# Designing a minibinder against PhoP

The target was the alkaline phosphatase synthesis transcriptional regulatory protein PhoP, from Planctomycetota.

Target sequence, possibly a single domain of the protein: MEIKKILIAEDNPGLARVLAFKFKSCGYTPVSCADGQLAWDAFQADQFAAVVSDQEMPNMTGVELCQHVRSVNPDIPLFLVTGRQLELANTDAVASLDLSQIFAKPFSPGNVVKAVEAAIVKCGASA

Starting minibinder sequence: NKMTKKEMEAIFEKYLRKLKRELRSRNLDEDEAIDILMDYLIEFYREVKKYVGFSEEFYRLMRKLMRLMVDEFFDVLDEIEEERQ

This is the structural model for those sequences.
Amino acid sequence: MEIKKILIAEDNPGLARVLAFKFKSCGYTPVSCADGQLAWDAFQADQFAAVVSDQEMPNMTGVELCQHVRSVNPDIPLFLVTGRQLELANTDAVASLDLSQIFAKPFSPGNVVKAVEAAIVKCGASA
Amino acid sequence: NKMTKKEMEAIFEKYLRKLKRELRSRNLDEDEAIDILMDYLIEFYREVKKYVGFSEEFYRLMRKLMRLMVDEFFDVLDEIEEERQ
């Protein structure tokens, strides 16, 4: 596994810092974007091992970002973070995205990193 | 709706004080400190959620207080680092 970049889409700068610190401490290179359009632009400009996105963002929701990513990459691990996990998980849009996991806010950064790491390993093994 | 804004802020202050005390009483690296921050954010959320339903007002206030706790956390870490110099 040579790709260590993790795309983080989160409009709360404090929470983005927390996630970035935790991923960096575990050997990843976090790239944080403050909204979904910026995240989509960044995704198209570089290679990422996984995407972790807040659902509730201005301009482009996490689901919309994940739809864009799936249009060009069917396999990359995708994760959503939301304050309304159960409501979101039951939508047809989410069912079509093949998300690795949806996390509730507030979340455990350690558990997020562990889940992302496991999904990256699984994705690499099946390639 | 059992809880007022003032009551939610009081619960926030309780957890913020606990966070600050723990950060100052232990020799933590940054990763350990972040884990403790998130544990206190989770505890605050769970306590408040018992008394306030799923309203947009609830989510707005929660986001504001979570941001404030994170900001205060980094301020405290900066203070601790300055004191060690």
């Amino acid at each position: 596994m040579e790709i260590k970049k993790i795309l983080i889409a989160e409009d709360n700068p404090g929470l983005a810092r927390v996630l970035a610190f935790k991923f960096k401490s575990c050997g990843y290179t976090p790239v944080s974007c403050a909204d979904g359009q910026l995240a989509w632009d960044a995704f198209q400009a570089d290679q990422f091992a996984a995407v972790v996105s807040d659902q509730e963002m201005p301009n482009m929701t996490g689901v919309e970002l994940c739809q864009h990513v799936r249009s060009v990459n069917p396999d990359i691990p995708l994760f959503l973070v939301t304050g309304r996990q159960l409501e979101l998980a039951n939508t047809d849009a989410v069912a079509s995205l093949d998300l690795s996991q949806i996390f509730a806010k507030p979340f455990s950064p350690g558990n997020v990193v562990k889940a992302v790491e496991a999904a990256i390993v699984k994705c690499g093994a099946s390639a | 709706n059992k809880m007022t804004k003032k009551e939610m802020e009081a619960i926030f202050e309780k957890y913020l004080r606990k966070l600050k005390r723990e950060l100052r009483s232990r020799n933590l690296d940054e990763d350990e400190a972040i884990d403790i921050l998130m544990d206190y954010l989770i505890e605050f959320y769970r306590e408040v959620k018992k008394y306030v339903g799923f309203s947009e007002e609830f989510y707005r206030l929660m986001r504001k207080l979570m941001r404030l706790m994170v900001d205060e956390f980094f301020d405290v870490l900066d203070e601790i680092e300055e004191e060690r110099q």

Every structure and every effect on binding described here was predicted by computer rather than measured.

## Around the target's Phe21 and Pro106

Trial 1 made the mutation Phe74→Leu in helix 3 of the binder, and it ranked worse than the starting design. The phenylalanine had rested against the target's Arg17 and Phe21, whereas the leucine variant could not be placed on the target with confidence. Leucine is also hydrophobic but lacks a broad, flat ring, so shape probably mattered here. The starting design remained the template, meaning the best design so far and the one on which the next mutation was made.

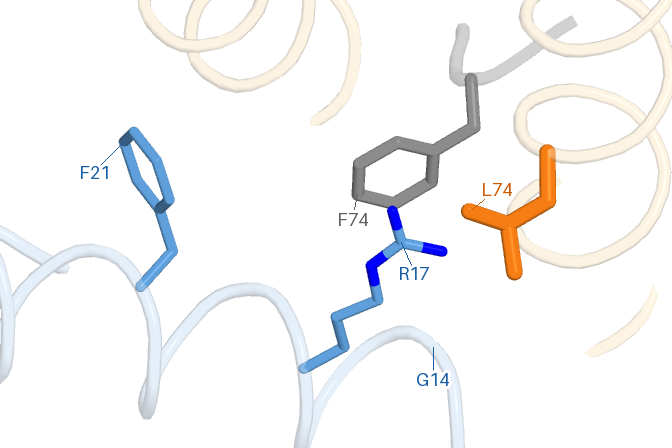
Phe74→Leu, with the old side chain in gray, the new one in orange, and the target's Gly14, Arg17 and Phe21 in blue. Only one of the repeated predictions is pictured each time, with dashes for its possible hydrogen bonds; the discussion ignores those that don't recur across predictions.

In trial 2, Glu30→Lys in helix 2 left the ranking about the same. Like the glutamate, the lysine lay against the target's Phe21, presumably through the hydrocarbon stretch that both side chains possess. It also brought a positive charge near the target's Arg17, and the binder's Phe74 lost contact with Phe21, with no evident net cost. The template kept its glutamate.

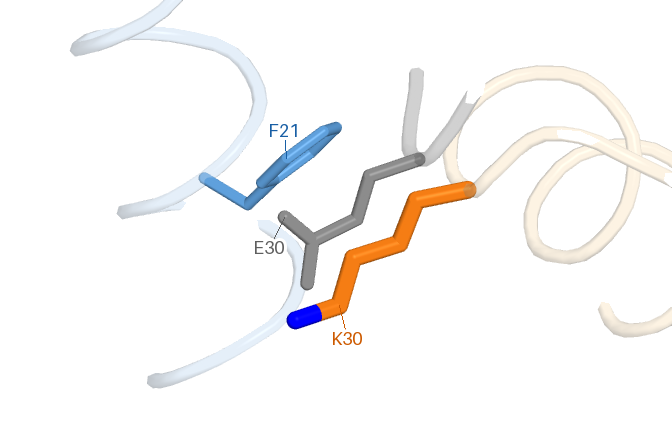
Glu30→Lys beside the target's Phe21.

Phe74→Glu, in trial 3, ranked worse than the template. The ring's contacts with the target's Arg17 and Phe21 gave way to an uncertain binding arrangement. A glutamate might in principle pair with the arginine, but that possibility apparently did not make up for the lost aromatic surface.

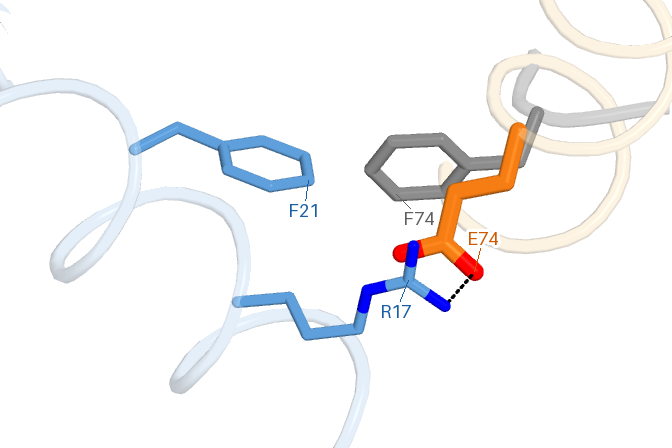
Phe74→Glu with the target's Arg17 and Phe21.

Trial 4 introduced Ile42→Leu in helix 2, which ranked level with the template and was not kept. Isoleucine had packed against the target's Pro106, while leucine only grazed it. The two side chains are equal in size and differ in branching, so preserving the hydrophobic bulk may have been enough.

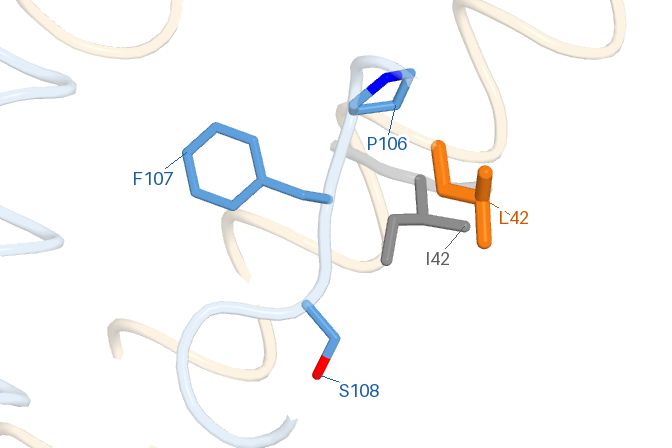
Ile42→Leu near the target's Pro106, Phe107 and Ser108.

With Glu30→His in trial 5, the design ranked worse. Glutamate had leaned on the target's Phe21, but no reliable complex emerged with histidine. Since lysine had been tolerated, loss of the negative charge was an unlikely cause. A shorter, stiffer ring may have suited this spot less well than a flexible chain.

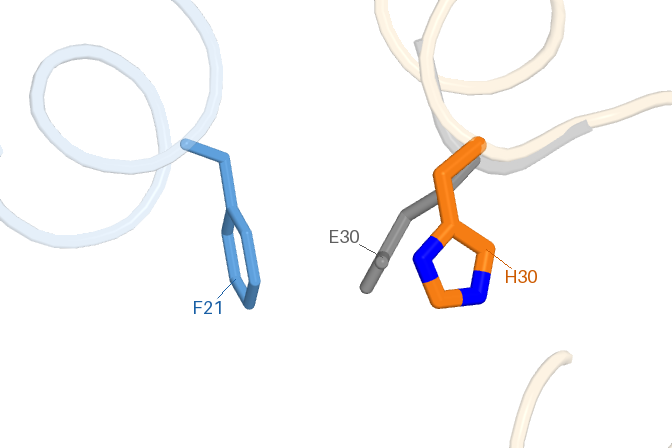
Glu30→His by the target's Phe21, with the variant superimposed on the earlier design's pose.

## The charges at the target's Asp11 and Lys22

Trial 6, Arg63→Lys in helix 3, ranked better and became the new template. Arginine had formed a salt bridge with the target's Asp11, but it also sat close to the target's positively charged Lys105. Lysine preserved the bridge, added packing against the target's Asp11 neighbor Asn12, and no longer had that like charge nearby. Its more compact charged group probably reached the aspartate with less repulsion, an example of how two basic residues can behave differently at one site.

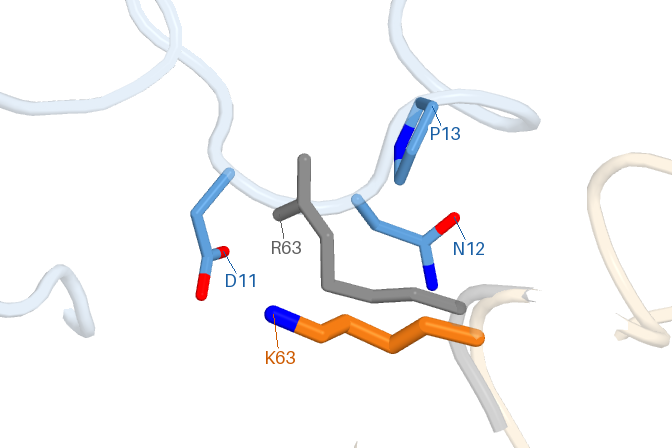
Arg63→Lys with the target's Asp11, Asn12 and Pro13, the old binder overlaid on the new pose.

Asp31→Arg in helix 2 followed in trial 7 and ranked far worse than the new template. The aspartate had made a salt bridge with the target's Lys22, and with arginine the binder had no dependable placement. Reversing the charge would have turned an attraction into a repulsion, which was the likeliest explanation, although the added bulk could also have contributed.

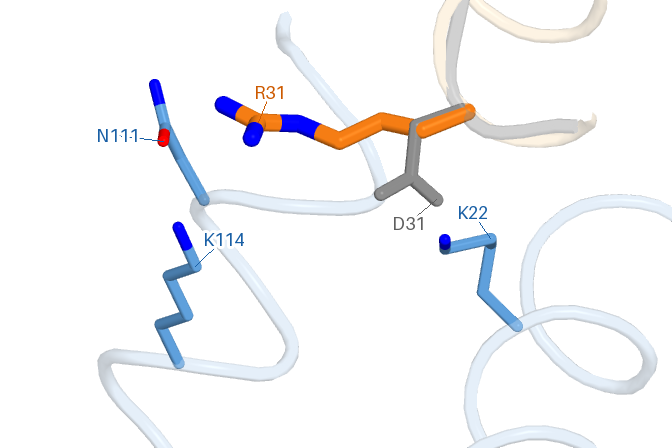
Asp31→Arg with the target's Lys22, Asn111 and Lys114, the variant set onto the earlier design's pose.

The mutation in trial 8, Asp35→Leu, lay one turn further along helix 2 and was expected to hurt binding greatly. Asp35 had paired with the target's Lys22 in the starting design, but it had no persistent target contact in the current template. The leucine variant gave no trustworthy complex, a result that the template's contacts did not explain. Negative charge near Lys22 may have been useful even without a fixed salt bridge.

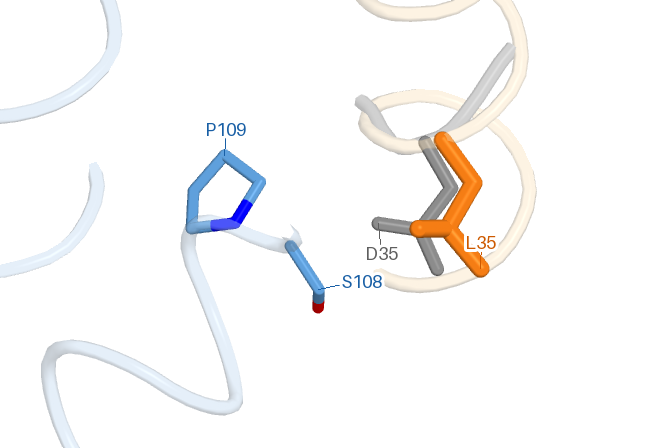
Asp35→Leu near the target's Ser108 and Pro109, with the variant shown in the earlier design's pose.

Trial 9 tested Lys63→Phe, and the design ranked worse. Lysine had bridged to the target's Asp11 and touched Asn12, whereas the binder's position became uncertain with phenylalanine. An uncharged ring cannot form a salt bridge, which suggested that this polar patch favored a positive partner.

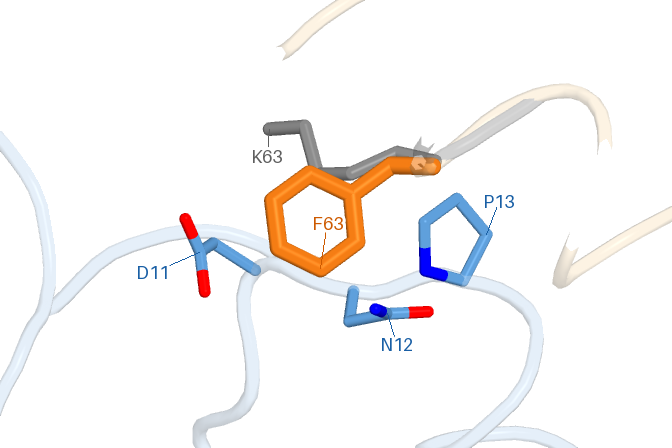
Lys63→Phe with the target's Asp11, Asn12 and Pro13, the variant superimposed on the earlier design's pose.

## The rim near the target's Pro106, and the binder's helix 1

The ranking hardly moved in trial 10, which made Arg46→Lys in helix 2. Arginine had only brushed the target's Pro106, and lysine made no lasting contact with the target. The exchange conserved the charge and gave up a marginal contact, so there was probably little to lose. Arg46 stayed in the template.

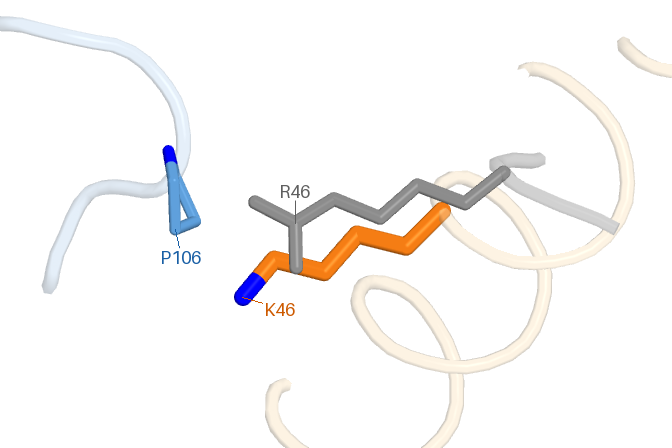
Arg46→Lys beside the target's Pro106.

Trial 11 placed Glu9→Val in helix 1 and was expected neither to help nor to hurt. Neither residue had a steady contact with the target, which plausibly explained why so different a side chain made so little difference. The mutation was not carried forward.

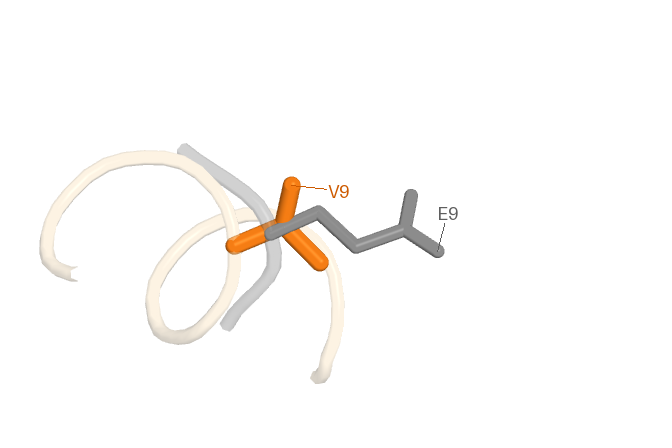
Glu9→Val, with no target residue close enough to be drawn.

## Along the target's helix from Pro13 to Lys22 and its Pro106 loop

Phe74→Tyr, in trial 12, ranked about the same as the template. Phenylalanine had contacted the target's Arg17 and Phe21, while tyrosine lay against Arg17 and Val18. Elsewhere, the binder's Asp31 gained packing with Phe21, and its Asp35 and Glu56 formed salt bridges with the target's Lys22 and Arg84, respectively. The binder's Val70 lost contact with Val18. Set beside the leucine and glutamate results, this suggested that an aromatic ring was the important feature at position 74. The template retained phenylalanine.

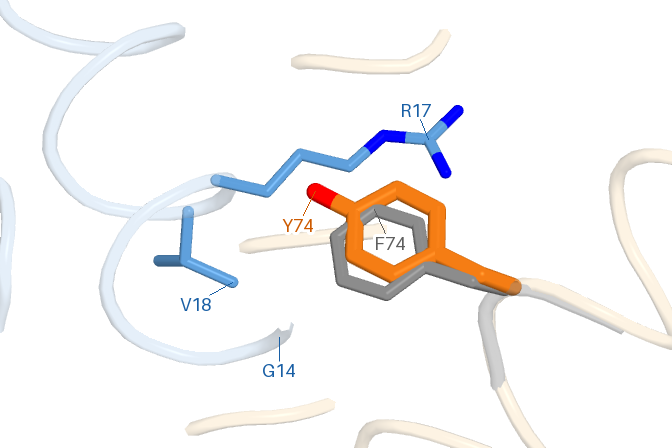
Phe74→Tyr with the target's Gly14, Arg17 and Val18, the old binder overlaid on the new pose.

In trial 13, Val70→Ala in helix 3 ranked worse. Valine had nestled against the target's Gly14, Arg17 and Val18, and the alanine variant found no convincing place on the target. Because glycine has no side chain, it leaves room on a helix surface for a partner to fill. Alanine's lone methyl group was probably too small for the job.

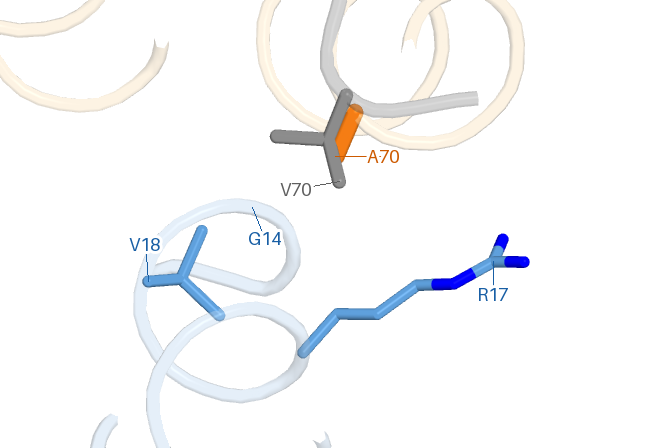
Val70→Ala facing the target's Gly14, Arg17 and Val18.

Trial 14 made Ile42→Val, a mutation expected to hurt binding. Isoleucine had rested on the target's Pro106, but with valine the modelled complex was unreliable. Valine is one carbon smaller than both isoleucine and the tolerated leucine, so size seemed to matter more than branching. Since leucine had hardly reached Pro106, the extra bulk may also have supported neighboring binder side chains.

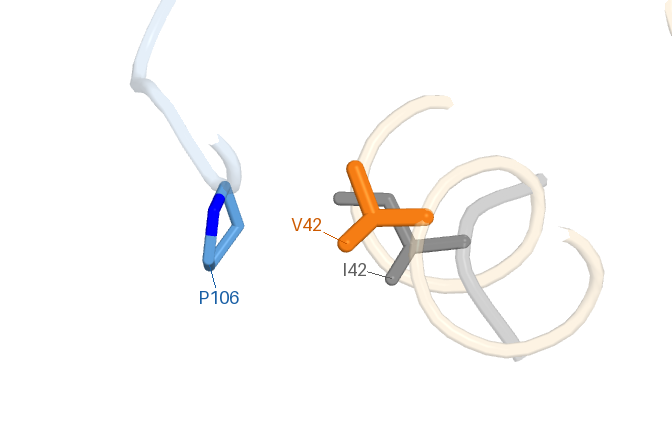
Ile42→Val next to the target's Pro106.

With Asp35→Gly in trial 15, the design ranked far worse. The aspartate had no stable target partner in the template, yet replacing it again left the binding arrangement unresolved, so direct contacts offered no explanation. Glycine can destabilize a helix, but leucine favors helices and had also ranked far worse. Loss of the aspartate itself, perhaps its charge, better fitted both results.

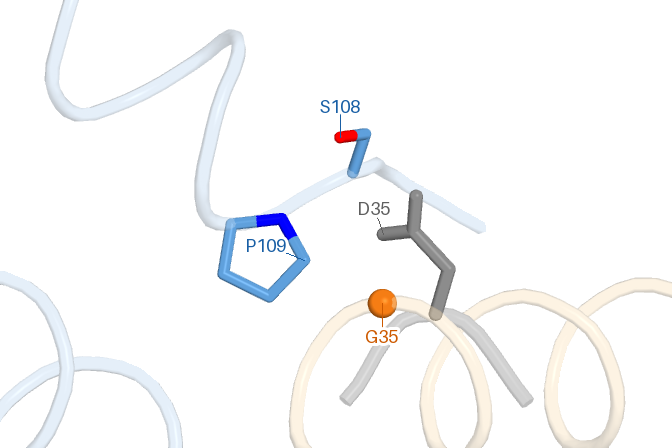
Asp35→Gly near the target's Ser108 and Pro109.

Trial 16 introduced Val70→Thr, which ranked far better and joined Lys63 in the template. Where valine had packed against the target's Gly14, Arg17 and Val18, threonine lay against Gly14 and Leu15 and made a hydrogen bond to the target's Asn12. Threonine has nearly the shape of valine, with a hydroxyl in place of one methyl, so it probably filled the space while satisfying a polar neighbor.

Contacts also appeared along helix 2. The binder's Asp31 met the target's Phe21, its Asp35 regained the salt bridge with the target's Lys22, and its Leu41 reached the target's Pro106. Some of the predicted gain may therefore have come from better seating of the whole interface.

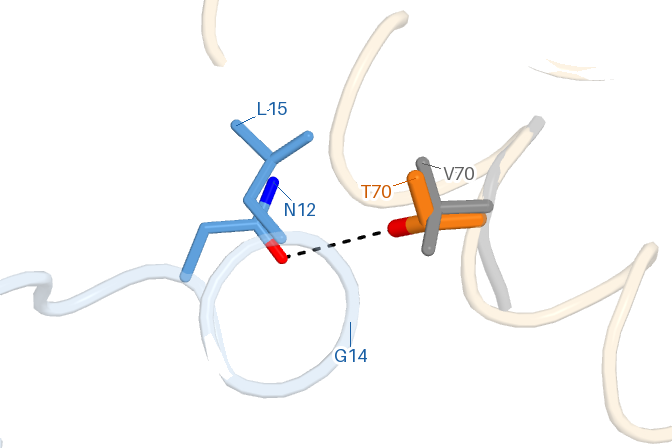
Val70→Thr with the target's Asn12, Gly14 and Leu15, the old binder superimposed on the new pose.

## The two ends of the binder's helix 2

Glu30→Met, in trial 17, made no appreciable difference to the ranking and was not adopted. Methionine lay against the target's Phe21 just as glutamate had. Acidic, basic and neutral flexible chains had now all been tolerated here, while histidine had not, which pointed to shape and flexibility as more important than charge.

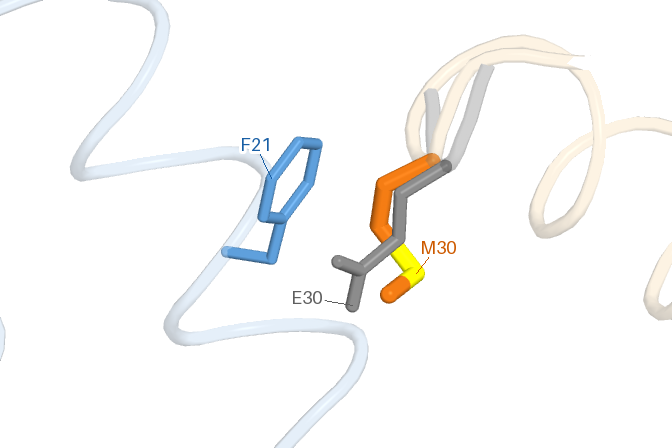
Glu30→Met beside the target's Phe21.

Trial 18 made Gly53→Pro in the loop between helices 2 and 3, and the design ranked better, becoming the template. Neither residue had a sustained contact with the target. Elsewhere, the binder's Tyr59 gained packing against the target's Glu56, while the binder's Lys63 lost a hydrogen bond to the backbone of that same target residue. These changes did not clearly account for the result. Proline restricts backbone motion, so it may have steadied the loop and the helices on either side.

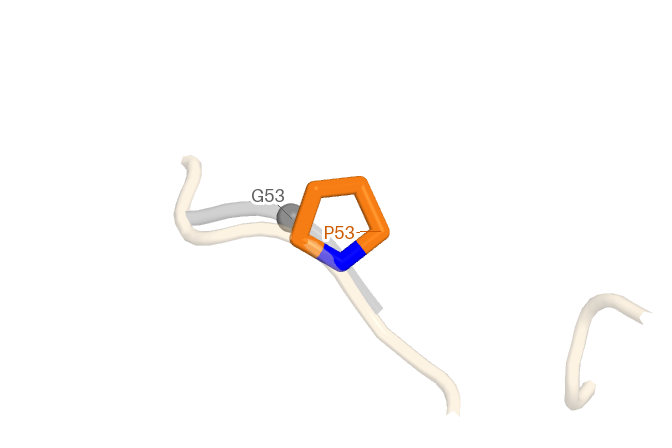
Gly53→Pro, with no target residue near enough to be shown.

## The interface as a whole

The best design came from trial 18 and carried Gly53→Pro/Arg63→Lys/Val70→Thr. It ranked far better than the starting design, and its interface was predicted with confidence.

Final sequence: NKMTKKEMEAIFEKYLRKLKRELRSRNLDEDEAIDILMDYLIEFYREVKKYVPFSEEFYRLMKKLMRLMTDEFFDVLDEIEEERQ

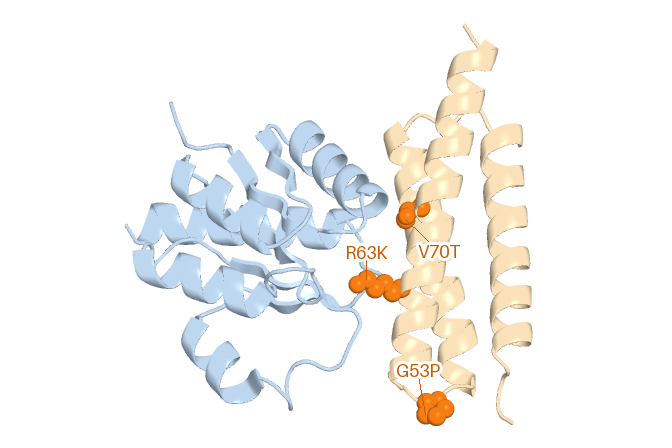
The final complex, with the target in pale blue, the binder in pale orange, and the side chains that differ from the start as orange spheres.

The predictions favored a binder that presented two helices, with hydrophobic packing bordered by matched charges. On helix 2, Ile34 covered the target's Val18, Phe21 and Lys22, and Met38 contacted the target's Leu15, Val18, Phe107 and Pro109. The binder's Leu41, Ile42 and Tyr45 gathered around the target's Pro106, joined by Met66 from helix 3. Also on helix 3, Tyr59 lay against the target's Glu56, Gly83 and Arg84, and Arg67 against the target's Pro13. The binder's Glu56 and Asp78 paired with the target's Arg84 and Arg17, respectively. Of these binder positions only 42 was varied, so the importance of the others was inferred from contacts alone.

Among the binder positions tested, the predictions favored threonine at 70 for packing and hydrogen bonding, lysine at 63 opposite the target's Asp11, and proline in the loop at 53. They also favored keeping an aromatic ring at 74, a hydrophobic side chain the size of isoleucine or leucine at 42, and aspartates at 31 and 35 facing the target's Lys22. Position 30 accepted long, flexible side chains regardless of charge, and the single exchanges at 9 and 46 were neutral. The changes to avoid, by these predictions, were shrinking 42 or 70, removing the ring at 74, placing histidine at 30 or phenylalanine at 63, and above all giving up the aspartate at 31 or 35.